A nanobody against a Chloroflexota nucleotidyltransferase domain

We begin with a nanobody of 124 residues, its three binding loops resting against a nucleotidyltransferase domain-containing protein from Chloroflexota. Nothing here is measured: the structures are computed, and each effect comes from comparing predicted interfaces.

Here is the target: MLRKLIRRMAQALKPEKIILFGSYASGEPTPDSDIDLLVVMETSAPPAERYLTVSRLLRPRPFPVDIIVKTPEEIHQALSQGDFFIRELFDEGLTLYEQER

And here is the starting binder: QVQLVESGGGLVQAGGSLRLSCAASERSRRIIAMGWFRQAPGKEREFVAAISRSGRSTDYADSVKGRFTISRDNNKNTISLQMNSLKPEDTAVYYCAARTPDSPFPPREGYPHWGQGTQVTVSS

Computed backbone of the complex, before any changes:
């Protein structure tokens, strides 16, 4: 199920990376937990519009999933500024897709 | 909408301790971090401390390191700030704040949601 979603997203979005994070990546999920995904991709769209584009790929939604979209530059800036959310995500996350190179 | 409710403020003598708490609404699963800011009269808002949703990462302003401890309750919608060795300069209104993943601002500035605030007064 998740693997098919990742393939569909990779084809449609051409992302640099897709990373699983949050409770499912850390091994502490609860019954109410969503699967948390970070999609790293180039985009000029503002954050609110990014989610709408990705959400259309989730129809029908196969399972409870939450998507965050960030550009490679946004990731770089966050890490340089000591952003613990992004740092924790990369330290504890599982890369599910990575573009070659 | 995220709703944040603070408690635990009060008056304390220098060297004393207080514990602040903040609860977030159940519609807060988009919250990736919670934290505390403070504002003294006539001054700009100042970052105090923050904790990640998981509870494993923390960030502290230099002025409070070693004296304040932020923690997350077993109920992941609640955070606490243990304030020890309080000084008169810690006197301020303390605000609970929540960070969401779509904020474009730097980590300490990306908190769009705020509680009503609770007064902490430290007498000399």

Numbering runs sequentially along each chain, without an antibody scheme. The binder's A33, A50, S52, S57 and D59 gather around F84 on a target helix, and its I32 lies against F85. Target acids supply polar partners: E88 hydrogen-bonds to binder S52, S54 and S57, while D66, E92 and D83 pair with binder R30, R56 and R99, respectively. We compare each variant with its parent, the best design so far.

Our first variant combines I32V, at the CDR1 contact with target F85, and S52T, at the CDR2 contact with F84 and E88. It would seem that the pair leaves predicted affinity higher, and we keep both edits. V32 still meets F85, while T52 retains the hydrogen bond and rests against F84, F85 and E88. Threonine's extra methyl may improve the fit, though either edit could be responsible.

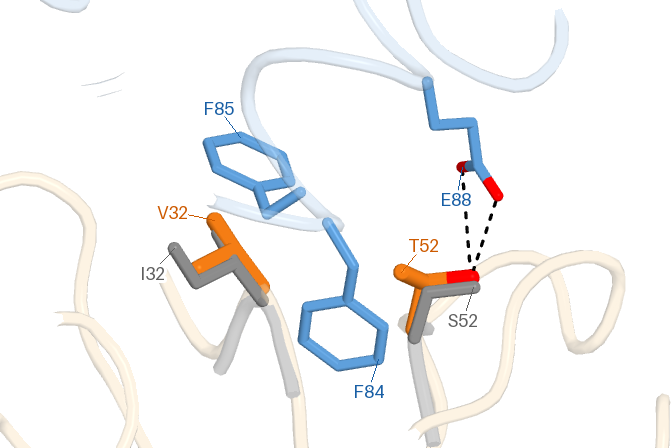
I32V and S52T, with old side chains gray, new ones orange, and target F84, F85 and E88 blue. Here and below, any dashes link polar atoms that lie close in one sampled model; the discussion ignores those that don't recur across predictions.

Next, A33L enlarges a residue touching target F84, and R99K replaces the arginine contacting D83 and F85. With these in place, the binder plausibly binds worse in the prediction. L33 reaches both phenylalanines, but K99 finds no lasting partner, suggesting that positive charge alone cannot replace arginine's reach.

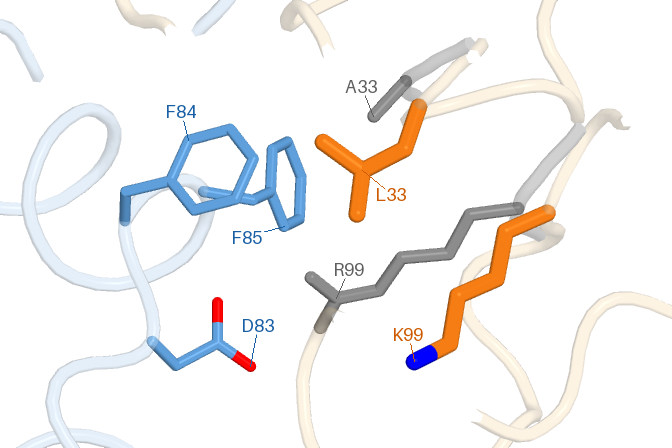
A33L and R99K beside target D83, F84 and F85.

A50L changes another neighbor of target F84, while R56S replaces the partner of E92. With both, the modelled association seems to deteriorate sharply. No reliable binding arrangement emerges, so crowding and a lost salt bridge are only possible explanations.

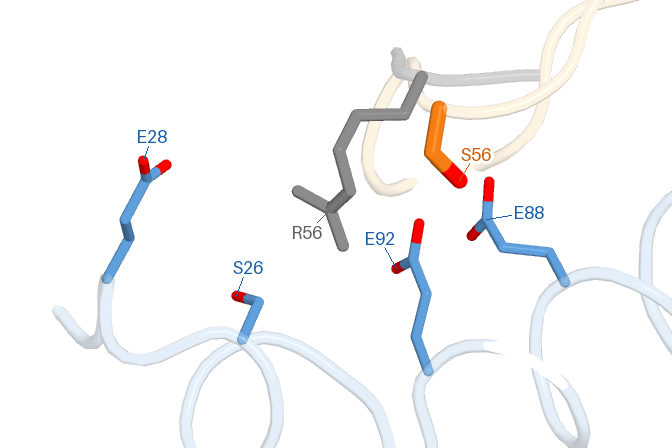
R56S laid onto the parent's pose, near target E88 and E92.

Now take D59S and D102A, at aspartates touching target F84 and P47, respectively. These appear to leave predicted affinity lower. S59 still meets F84, but A102 only grazes P47. That weakened contact may matter, even though binder F105 gains one with target E74.

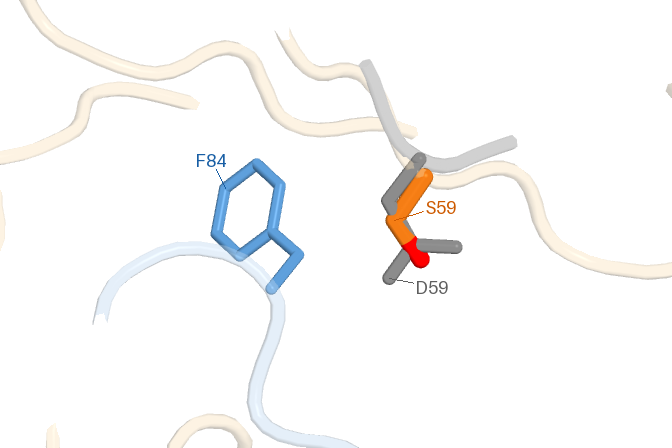
D59S beside target F84.

V32W changes the valine against target F85, and T52V the threonine bonded to E88. With these in place, the binder is expected to bind far worse. It cannot be placed with confidence; tryptophan may be too bulky, and valine has threonine's shape without its hydroxyl.

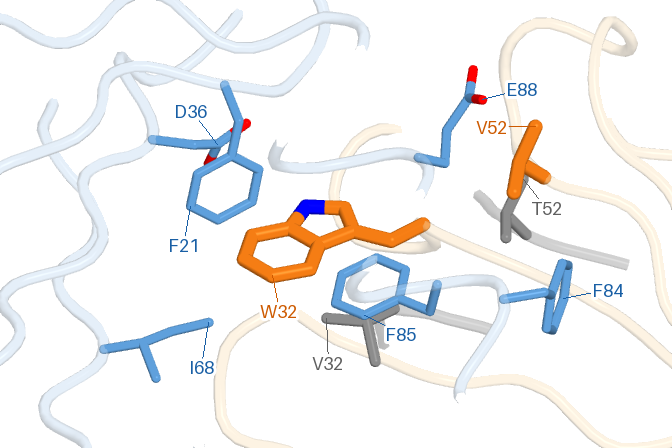
V32W and T52V with target residues including F84, F85 and E88.

T52R revisits that threonine, alongside Y111K, where the tyrosine just brushes target F84. Here the computed association seems to deteriorate greatly. The pose is uncertain, but arginine may be too long for the space threonine occupies.

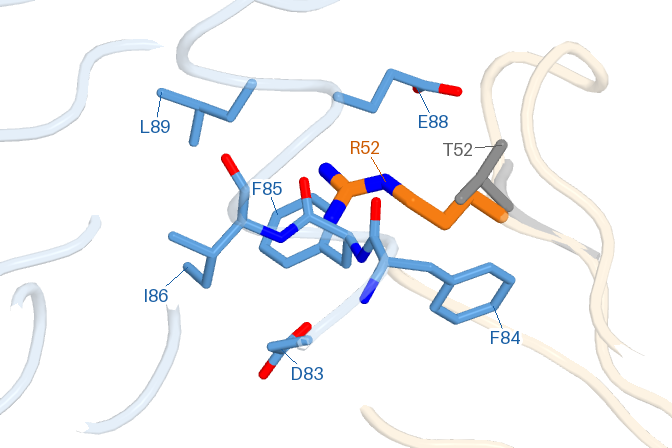
T52R laid onto the parent's pose, near target F84, F85 and E88.

R30Y replaces an arginine bonded to target D66 and the backbone of I67, while S103R replaces a serine skimming K70. It would seem that they leave predicted affinity about where it was, and the parent stays. Y30 holds no steady contact, but R103 forms a backbone hydrogen bond with K70, and binder F105 meets target K70 and I86. Gains may offset losses.

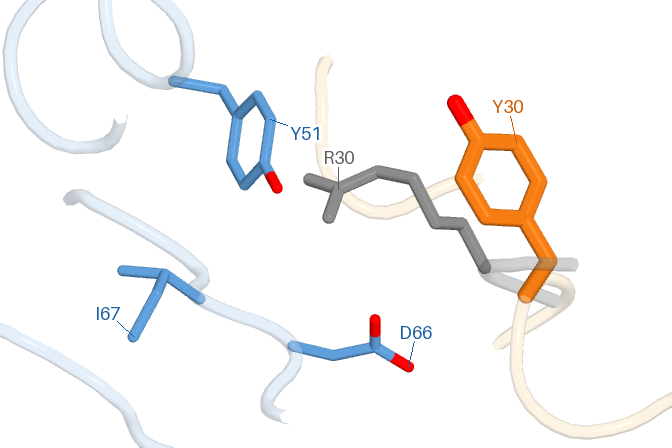
R30Y near target Y51, D66 and I67.

Consider S54A, at a hydrogen bond to target E88, with P107L, at a proline resting on Q81 and D83. With this pair in place, predicted binding is much worse. No dependable pose results; the missing hydroxyl or leucine's bulk could be the cause.

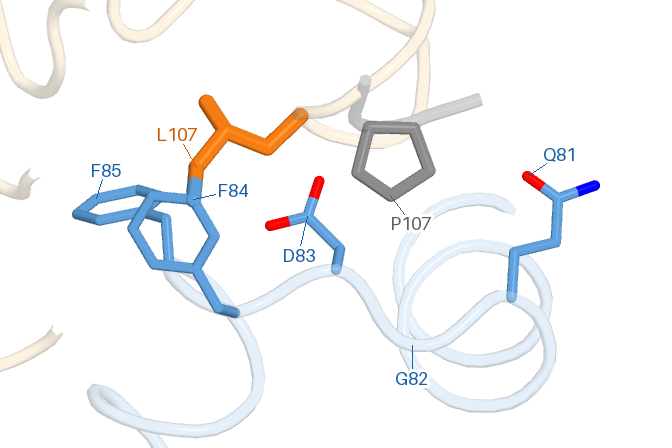
P107L beside the target stretch from Q81 to F85.

T52I alters the contact with target F84, F85 and E88, and T58V a residue at the fringe of F84. The modelled association seems to deteriorate severely. We have no trustworthy contacts to inspect, although isoleucine cannot supply the hydrogen bond to E88.

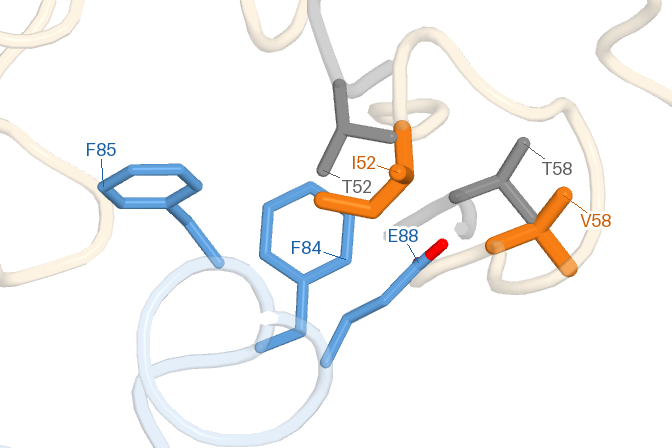
T52I and T58V near target F84, F85 and E88.

P104G changes a CDR3 proline that has no regular contact with the target. This edit appears to leave predicted affinity higher, and it carries forward. G104 has no steady partner either, but binder R29 now touches target D34, and binder F105 touches Q77. Glycine's freer backbone may let the loop settle differently.

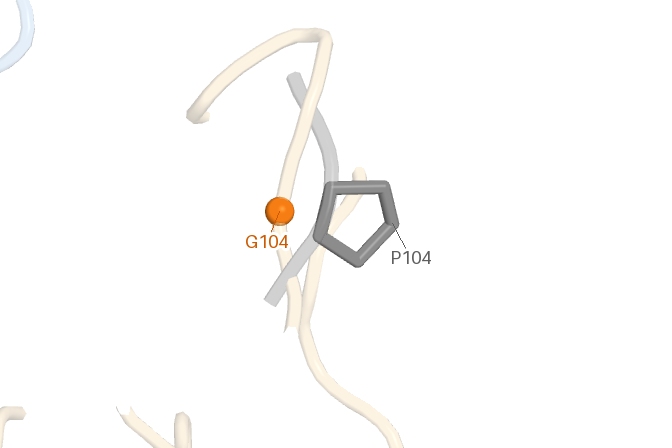
P104G, with no target residue close enough to draw.

P112D changes another CDR3 proline without a stable target partner. With it in place, the binder is expected to bind about the same, so we keep the parent. D112 also stays out of the interface, and binder R99 loses its contact with target F85 at no evident cost.

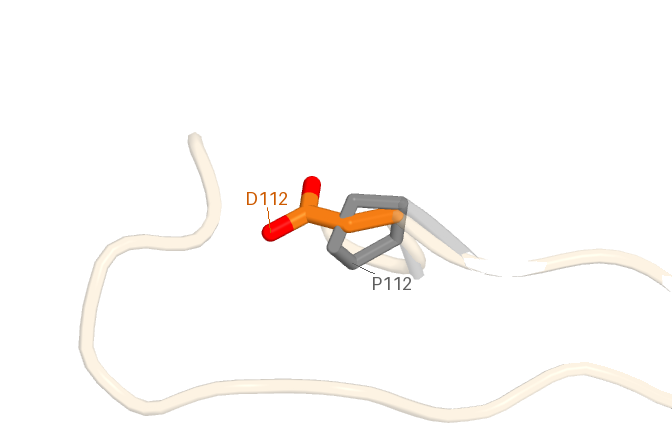
P112D, with no target residue within drawing range.

Now P112D comes with P107G, at the proline against target Q81 and D83. With both, the computed association seems to improve, giving us a new parent. G107 makes a backbone hydrogen bond with D83. Binder P106 gains target A78 and binder D102 shifts from P47 to A48, while binder P101 loses its bond to K70 and F105 leaves Q77. Since P112D alone changed little, P107G probably drives the gain, perhaps by letting CDR3 rearrange.

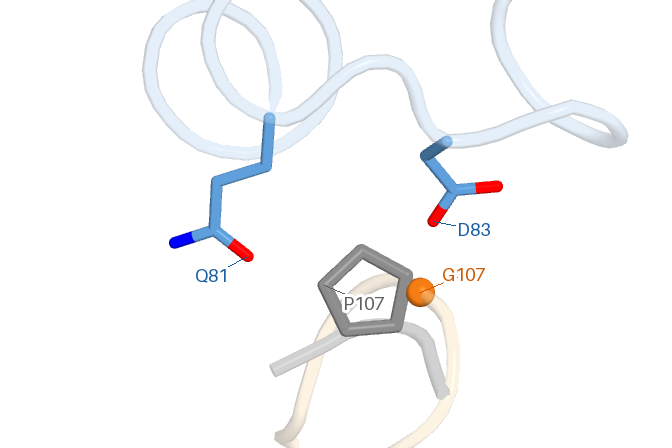
P107G beside target Q81 and D83.

R99W replaces the arginine that pairs with target D83 and leans on F85. It would seem to leave predicted affinity far lower. W99 still touches F85 and nearby loop contacts shift, but the salt bridge is gone. As with lysine, losing that bridge is a likely cost.

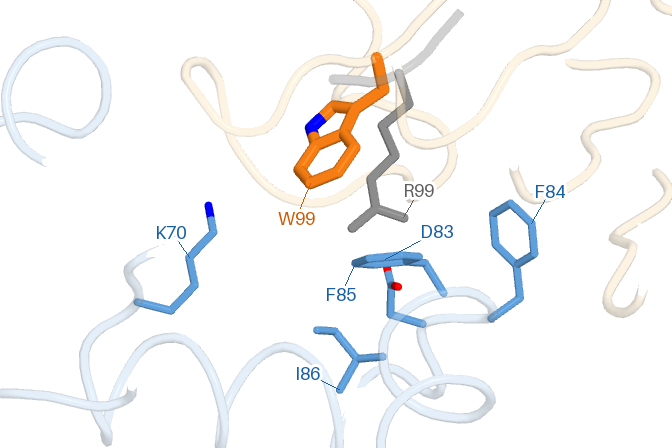
R99W with target residues including D83 and F85.

Next come T52W, at the threonine against target F84, F85 and E88, and D102V, at the contact with A48. With these in place, modelled binding is far worse. The binder finds no convincing position, possibly because tryptophan overfills the space beside the helix.

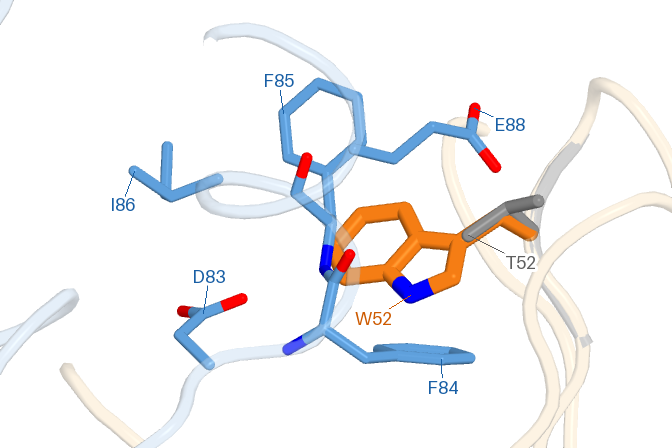
T52W laid onto the parent's pose, near target F84, F85 and E88.

R53H changes an arginine that forms a salt bridge with target D36. With histidine, the predicted association seems to hold, and the parent is unchanged. H53 makes no persistent contact, so this bridge appears dispensable.

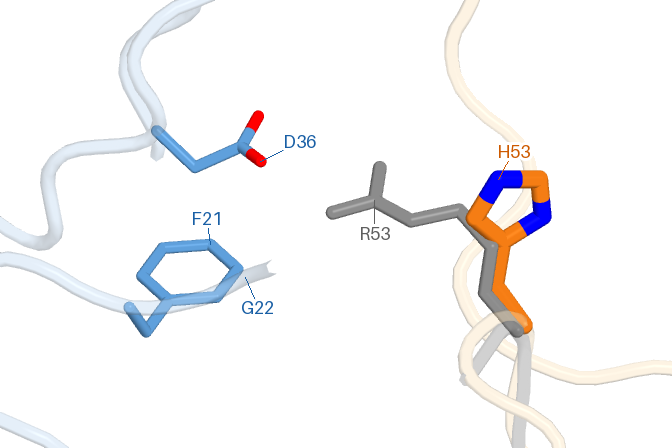
R53H near target F21, G22 and D36.

R29L replaces the salt-bridge partner of target D34, and D102T the aspartate against A48. Together they appear to leave computed affinity lower. L29 has no steady partner, T102 only brushes target P47, and binder R56 lies less closely against E92. Any of these losses could contribute.

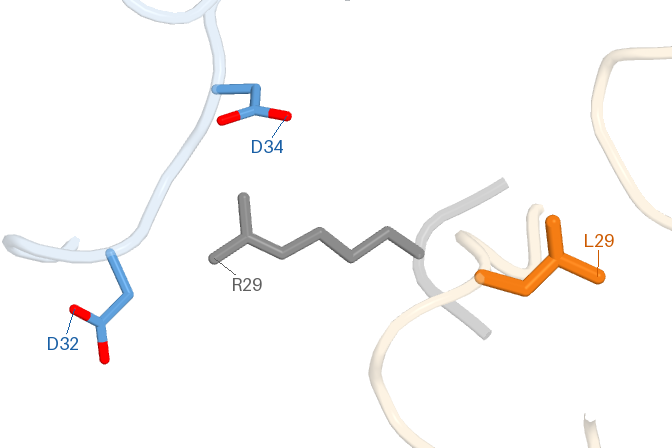
R29L near target D32 and D34.

The best design therefore carries I32V, S52T, P104G, P107G and P112D. Its interface is confidently modelled, and it is predicted to bind far better than the starting nanobody.

Here is its sequence: QVQLVESGGGLVQAGGSLRLSCAASERSRRIVAMGWFRQAPGKEREFVAAITRSGRSTDYADSVKGRFTISRDNNKNTISLQMNSLKPEDTAVYYCAARTPDSGFPGREGYDHWGQGTQVTVSS

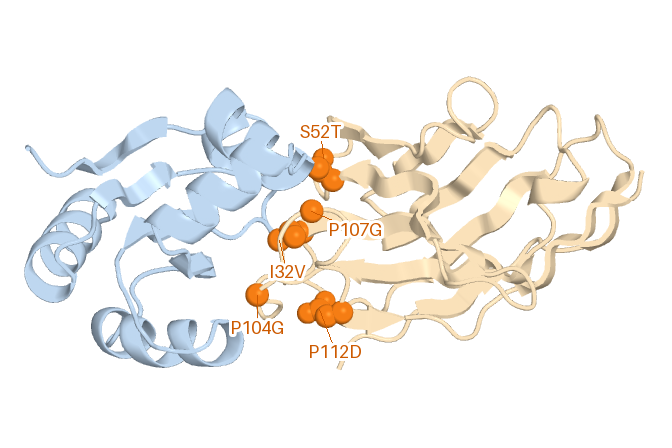
The final complex, with the target pale blue, the binder pale orange, and side chains that differ from the start as orange spheres.

So what does this target want? Around its F84, F85 and E88, the predictions favor compact binder residues: valine at 32, alanines at 33 and 50, and hydroxyls at 52, 54 and 57 to bond with E88. For target D83 they favor arginine at binder position 99, the clearest single requirement. The favored design also keeps R29 and R56 opposite target D34 and E92, along with D59 and D102, although these were only changed in paired edits. Binder R53 looks more negotiable.

In CDR3, the predictions favor glycine over proline at 104 and 107, a reminder that a residue can shape an interface through its backbone. They argue against giving up R99, and, more tentatively, against adding bulk near the target's phenylalanines or trading away the hydroxyl at 52. Every replacement of T52 fared far worse, though always in the company of another edit.